User: How does a binder grip a surface where arginines, with their charged tips and greasy stems, sit among small hydrophobic side chains and exposed backbone? The target is nicotinic acid mononucleotide adenylyltransferase from Crateriforma, and the binder is a 68-residue minibinder.

Target: MLIQGQYQSGSLVFPGSFNPVHDGHLAMADVASRRYAVTVQPEISIANVDKPDIDDADLRRRLARVQRIGIPLVTRAARFLEKAACFPGCRFIIGADTALRLNDPAYANHCPRQRDDCIAKIQRHGCRFVVFGRLIGHTFQDATTLPLCQNLLAICDLVPESDFRIDISSTQLRSTRPDQSPP

Starting binder: MSKEMRKAIEEEIENLRSEIYKYQRMLQEAGKAGGSSAELDALFMIIRKLQMEVSALQEILVEDEEEQ

Co-folded model of the target and the binder:
Amino acid sequence: MLIQGQYQSGSLVFPGSFNPVHDGHLAMADVASRRYAVTVQPEISIANVDKPDIDDADLRRRLARVQRIGIPLVTRAARFLEKAACFPGCRFIIGADTALRLNDPAYANHCPRQRDDCIAKIQRHGCRFVVFGRLIGHTFQDATTLPLCQNLLAICDLVPESDFRIDISSTQLRSTRPDQSPP
Amino acid sequence: MSKEMRKAIEEEIENLRSEIYKYQRMLQEAGKAGGSSAELDALFMIIRKLQMEVSALQEILVEDEEEQ
């Protein structure tokens, strides 16, 4: 359920905690926005917060800072299939960890059919994923090498390392990792 | 801060958001028309600058509320 903000149809939606927003988030948003010539809306879910309050000072501070990326969205949508219902036709900006969790039946009650059903529902909302690589130590894991099942791969745009050239290792030392949304 | 100063900041945020919306529409139209990468980059940099200004002003408002 969308709590705050107006979804701009066809935009990129960037789920994350953004606590705080950092240069890695900005770099991903910049690359995705240029790739599709559309805006990015950061999305913060309060579905798993013990005291979800839109007036909470910490949330308000995150919302102020995340506007460096774009006009934010606040939801009670923890899962991507719930987010897809809120944002039909969007492209979700995600990292390699999130793509692998979407692919892994362990996150769908250890049932490949339930994983496939989730992916199908996301696709039926017209949604896609823009998948970025990640740093593992000093080695960059390129998104194009991820072992994704065919139906998930069909709705993913994989961003190669050559298109994502910002040095994010120094940023990760100063901040939280980007994009921790559950599948 | 004074009520007058707070209102002035809120009005500036709205003005900046209006400008962001204008440039976002220009970016979308340029993308549809097959605009050059230089044209798209220039629009994106303007939007990013405006977004950083909104963020900074919004942080001032949040800090004021915490001090009140």
């Amino acid at each position: 359920m969308l709590i705050q903000g107006q979804y701009q149809s066809g935009s990129l939606v960037f789920p994350g905690s953004f606590n705080p927003v950092h240069d890695g988030h900005l770099a991903m948003a910049d690359v995705a926005s240029r790739r599709y010539a559309v805006t990015v809306q950061p999305e913060i879910s309060i579905a798993n917060v013990d005291k979800p309050d839109i007036d909470d000072a910490d949330l308000r501070r995150r919302l102020a800072r995340v506007q460096r990326i774009g006009i934010p969205l606040v939801t009670r949508a923890a899962r991507f299939l719930e987010k897809a219902a809120c944002f039909p036709g969007c492209r979700f900006i995600i990292g390699a960890d999130t793509a692998l969790r979407l692919n892994d039946p362990a996150y769908a009650n250890h049932c490949p059919r339930q994983r496939d059903d989730c992916i199908a529902k996301i696709q039926r909302h017209g949604c896609r994923f823009v998948v970025f690589g990640r740093l593992i130590g000093h080695t960059f894991q390129d998104a194009t090498t991820l072992p994704l099942c065919q139906n998930l791969l069909a709705i993913c745009d994989l961003v190669p390392e050559s298109d994502f050239r910002i040095d994010i290792s120094s940023t990760q030392l100063r901040s939280t990792r980007p994009d921790q949304s559950p599948p | 801060m004074s009520k007058e100063m707070r209102k002035a900041i809120e009005e500036e945020i709205e003005n900046l958001r209006s400008e962001i919306y204008k440039y976002q529409r220009m970016l979308q139209e340029a993308g549809k028309a097959g605009g050059s990468s230089a044209e798209l980059d220039a629009l994106f940099m303007i939007i990013r600058k405006l977004q950083m200004e909104v963020s900074a002003l919004q942080e001032i408002l949040v800090e004021d509320e915490e001090e009140q």

Expert: It has to balance charge pairing, hydrogen bonding and close packing. Every structure and binding effect here is computed, not measured. Each design edits the best one so far, the template.

User: In binder helix 2, S55 hydrogen-bonds to the backbone of target A64 and R65 and touches Q67 and R68, while E59 salt-bridges to target R65 and R68. Should S55D+E59Y be avoided?

Expert: Yes, predicted binding drops sharply, and no reliable bound arrangement emerges. Aspartate may suit backbone carbonyls poorly, and tyrosine cannot keep the salt bridges, but either edit could be responsible.

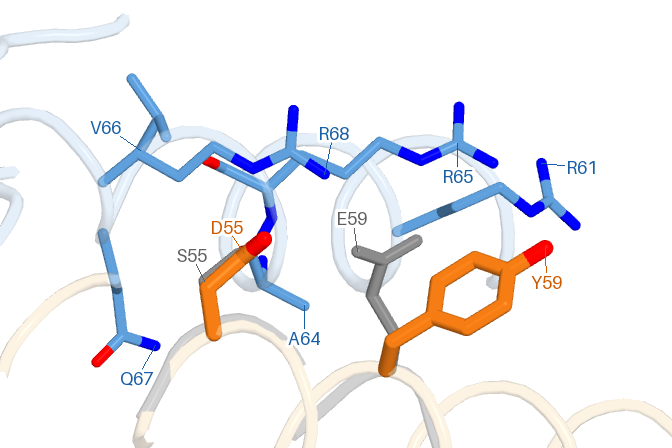
S55D+E59Y laid onto the template's pose near target A64, R65 and R68, with old side chains gray, new ones orange and target residues blue. In every panel, a dashed line is a polar contact in that particular model; the text follows the consensus of the predictions, so the two can differ.

User: Binder Q24, in helix 1, touches target T39, and binder E65, in helix 2, pairs with target R60. Which way does binding move with Q24H+E65D?

Expert: Steeply downward in the prediction, with the binder's placement uncertain. Aspartate may fall short of R60, or histidine may fit badly.

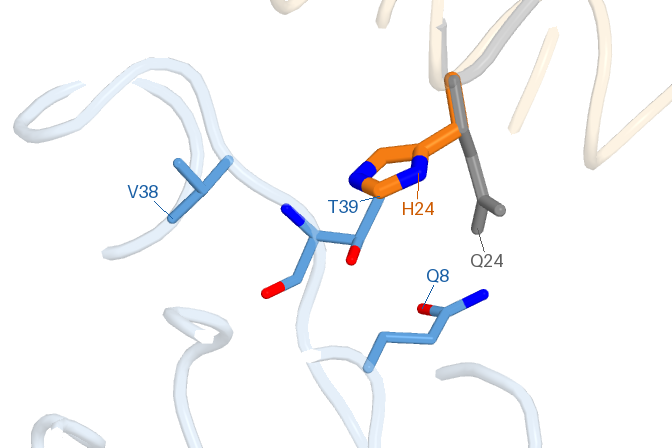
Q24H laid onto the template's pose near target Q8, V38 and T39.

User: Binder R48, in helix 2, salt-bridges to target D30. Tell me whether R48Y affects binding.

Expert: It seems to: predicted binding weakens greatly, and the docking becomes unreliable. Losing the charge pair is a plausible cause.

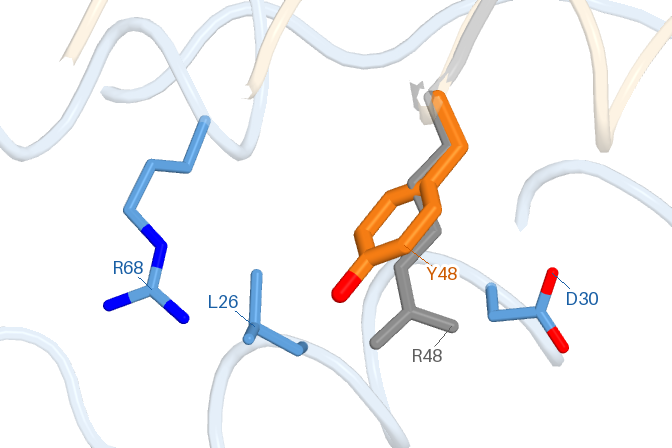
R48Y beside target L26, D30 and R68.

User: Binder V62, in helix 2, rests against target R60 and R61. Is V62F a help, a hindrance or neither?

Expert: A major predicted hindrance. No trustworthy complex results, perhaps because the ring needs more room than the arginines leave.

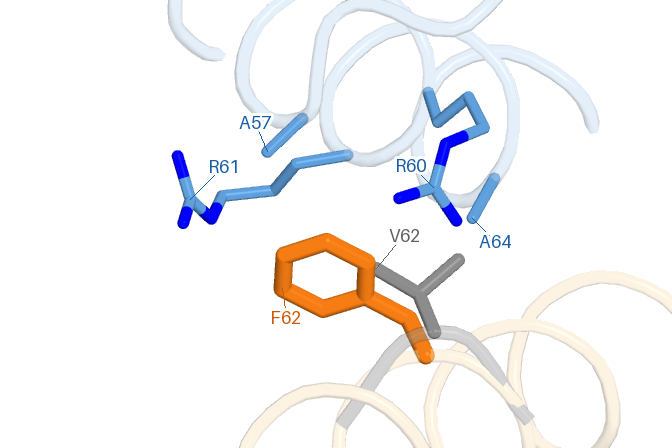
V62F beside target R60, R61 and A64.

User: Binder M52, in helix 2, only grazes target R68. Should M52F be avoided?

Expert: No, it boosts predicted binding. The ring lies against target L26 and R68, probably filling space that methionine leaves open. M52F joins the template.

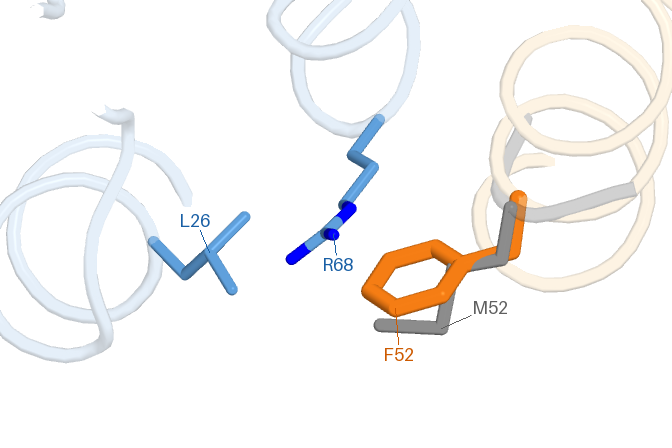
M52F beside target L26 and R68.

User: Binder F44, in helix 2, lies against target S33 and R34. Which direction does binding take with F44Y?

Expert: Downward: modelled binding deteriorates. Tyrosine keeps both contacts and adds packing and a hydrogen bond with target D30. That bond may not repay the cost of accommodating the hydroxyl and stripping its water.

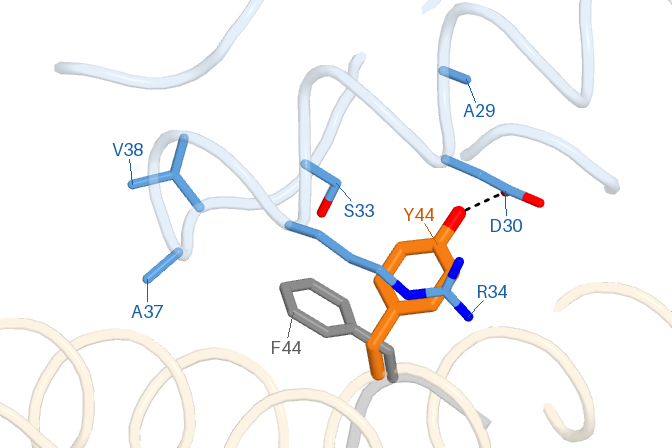
F44Y beside target D30, S33 and R34.

User: Binder L40, in helix 2, has no lasting target contact. Does L40P affect binding?

Expert: It seems to: predicted binding weakens. Proline makes no steady contact either, but it lacks a backbone NH and may distort the helix.

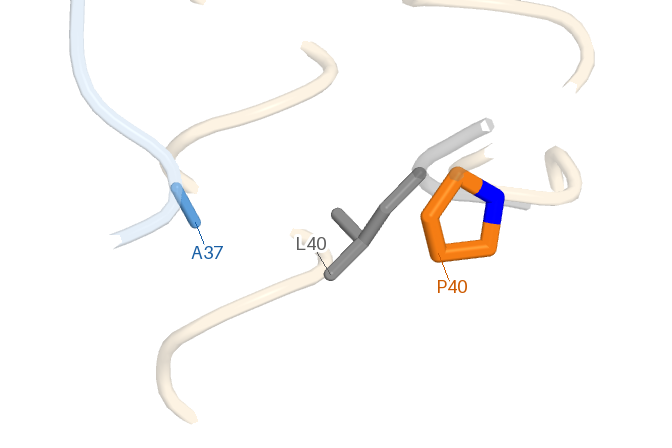
L40P near target A37.

User: Binder Q51, in helix 2, leans on target R68. What is your verdict on Q51N?

Expert: A large predicted help. Asparagine keeps that contact and hydrogen-bonds to target Q67, while binder I20 now meets target I71. The shorter amide may let the helices settle closer to the target. Q51N joins M52F in the template.

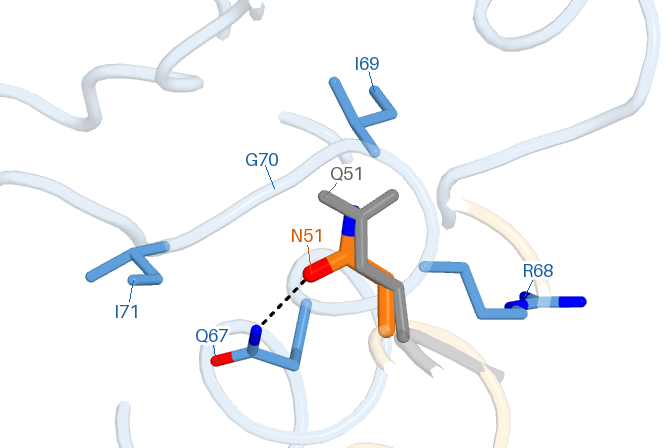
Q51N beside target Q67, R68, I69 and I71.

User: Binder F44 now touches target S33, R34 and A37. Should F44Q be avoided?

Expert: Yes, computed binding drops heavily. Glutamine hydrogen-bonds to S33 and its backbone and touches R34, but loses A37. Binder N51 gains a bond to the target I69 backbone, and binder R6 no longer sits near like-charged target R60. Apparently none of this replaces the ring's broad packing.

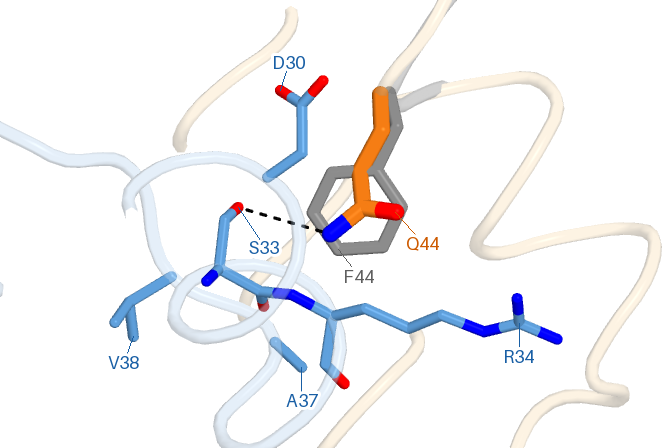
F44Q beside target S33, R34 and A37.

User: Binder Q24 both touches and hydrogen-bonds to target T39. For Q24E, indicate the direction of any change.

Expert: Downward: predicted binding deteriorates. Both T39 interactions persist, though binder S55 loses touch with target R68. The local contacts don't explain the decline; partly burying a charge might.

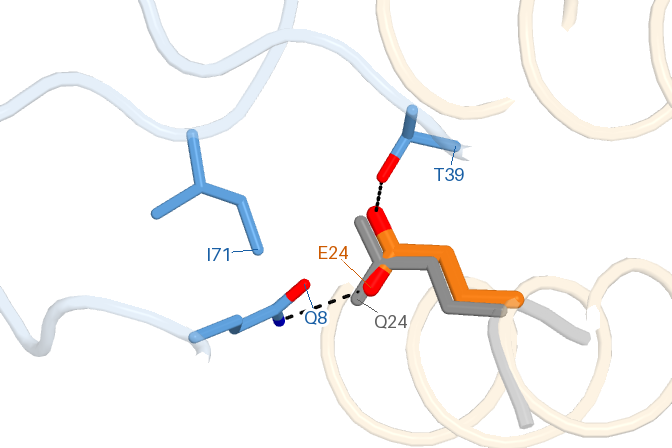
Q24E beside target Q8, T39 and I71.

User: Binder E29, in helix 1, makes no regular target contact. Tell me whether E29K affects binding.

Expert: It doesn't appear to in the prediction. Lysine also stays off the target, which probably makes the charge reversal tolerable, although binder I20 loses its contact with target I71. The template keeps E29.

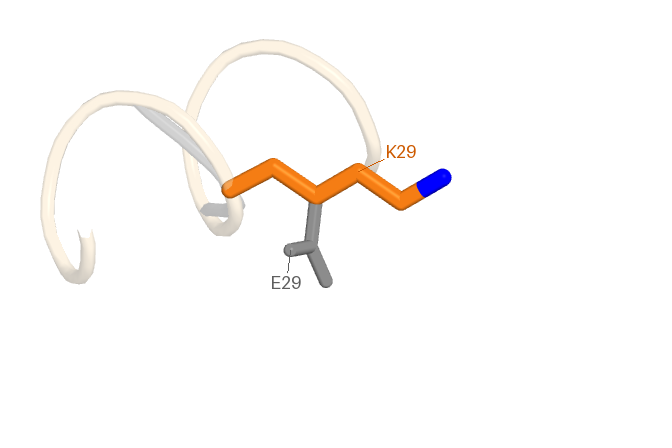
E29K, with no target residue close enough to draw.

User: Binder D41, in helix 2, salt-bridges to target R34. Does D41Y help, hinder or do neither?

Expert: It hinders predicted binding. Tyrosine rests on R34, but that packing seems a poor substitute for an opposite charge.

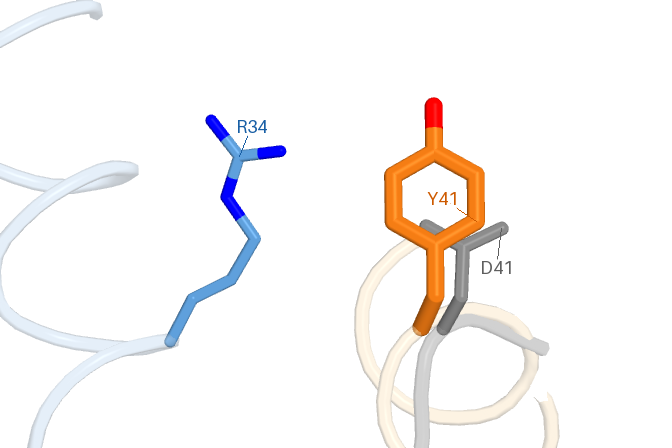
D41Y beside target R34.

User: Binder Q24 still bonds to target T39, and binder Q58, in helix 2, touches target A64. Should Q24S+Q58L be avoided?

Expert: No, the pair boosts modelled binding. Serine keeps the T39 bond and packing, and leucine covers target A64 and Q67. Binder R17 also gains contact with target I71, and binder Q28 with target V38. A smaller polar group and a greasier neighbour for A64 could both help, so neither edit gets sole credit. Both enter the template.

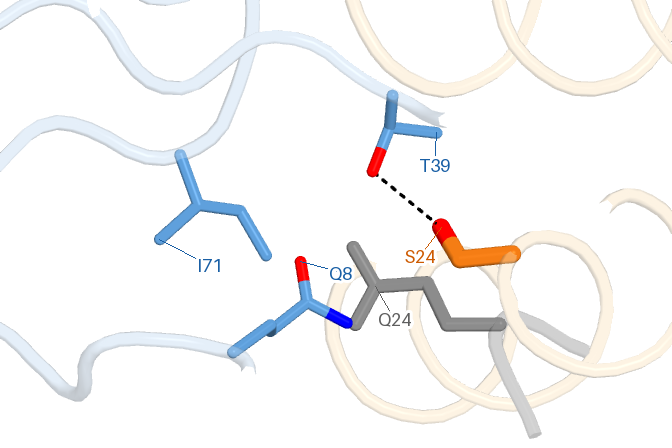
Q24S beside target Q8, T39 and I71.

User: Binder N51 bonds to target Q67 and the I69 backbone and touches R68, while binder E59 pairs with target R65. Which way does N51I+E59D move binding?

Expert: Far downward in the prediction, leaving no dependable bound structure. Isoleucine has no amide for hydrogen bonding, and aspartate has less reach, but their effects cannot be separated.

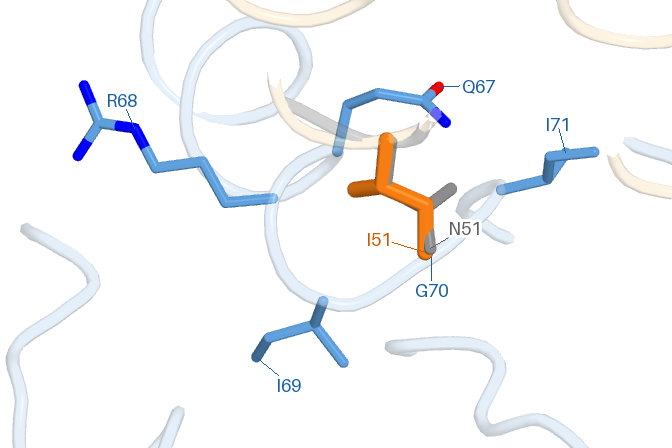
N51I laid onto the template's pose near target Q67, R68 and I69.

User: Binder E11, in helix 1, has no consistent partner on the target. Does E11Q affect binding?

Expert: It isn't predicted to. Glutamine finds no partner either, and a new bond from binder Y21 to the target Q6 backbone brings no clear benefit. The template keeps E11.

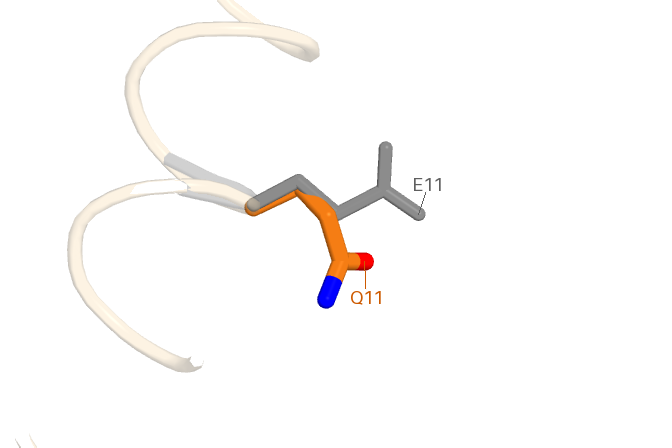
E11Q, with no target residue near enough to show.

User: Binder F44 sits against target S33 and R34 in this template. What is your verdict on F44H: help, hindrance or neither?

Expert: Neither, really, as modelled. Histidine keeps both contacts and hydrogen-bonds to S33. Taken with tyrosine and glutamine, this suggests a preference for a flat ring no longer than phenylalanine's. F44 stays.

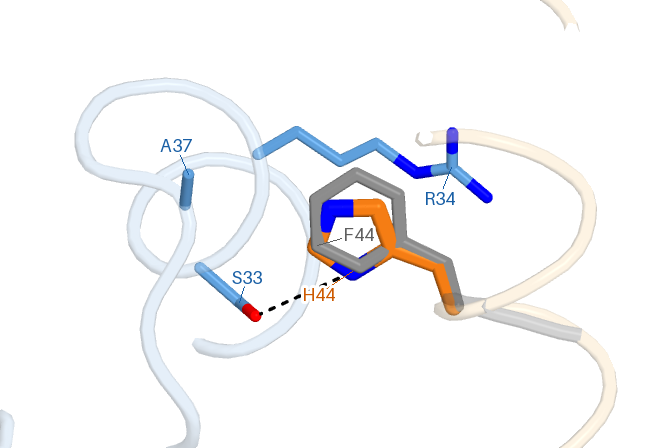
F44H beside target S33, R34 and A37.

User: Which design is best overall?

Expert: The one carrying Q24S+Q51N+M52F+Q58L. It is predicted to bind far better than the starting binder, and its interface is modelled with confidence.

Final binder: MSKEMRKAIEEEIENLRSEIYKYSRMLQEAGKAGGSSAELDALFMIIRKLNFEVSALLEILVEDEEEQ

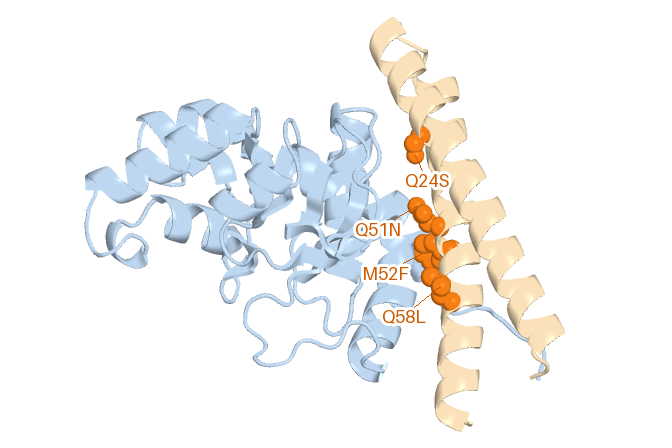
The final complex, with the target pale blue, the binder pale orange and the side chains of Q24S+Q51N+M52F+Q58L as orange spheres.

User: What does this target want from a binder?

Expert: The predictions favor an interface carried mainly by helix 2, with short polar side chains at its centre: binder N51 bonds to target Q67 and the I69 backbone, and binder S55 to the target A64 backbone. Around these they favor fitted packing, with a compact ring at binder position 44 over target S33 and R34, F52 on target R68, and a modest side chain such as V62 by target R60 and R61. Binder S24 and L58, facing target T39 and A64 respectively, are favored as a pair.

They also favor keeping the charge pairs of binder D41 with target R34 and, as seen in the starting design, binder R48 with target D30. Binder E59 and E65 probably matter too, though they change only alongside other edits.

The predictions argue against bulk at binder position 62, tyrosine or glutamine at 44, an acid at 24 and proline at 40. An extra hydrogen bond alone is no assurance of better predicted binding.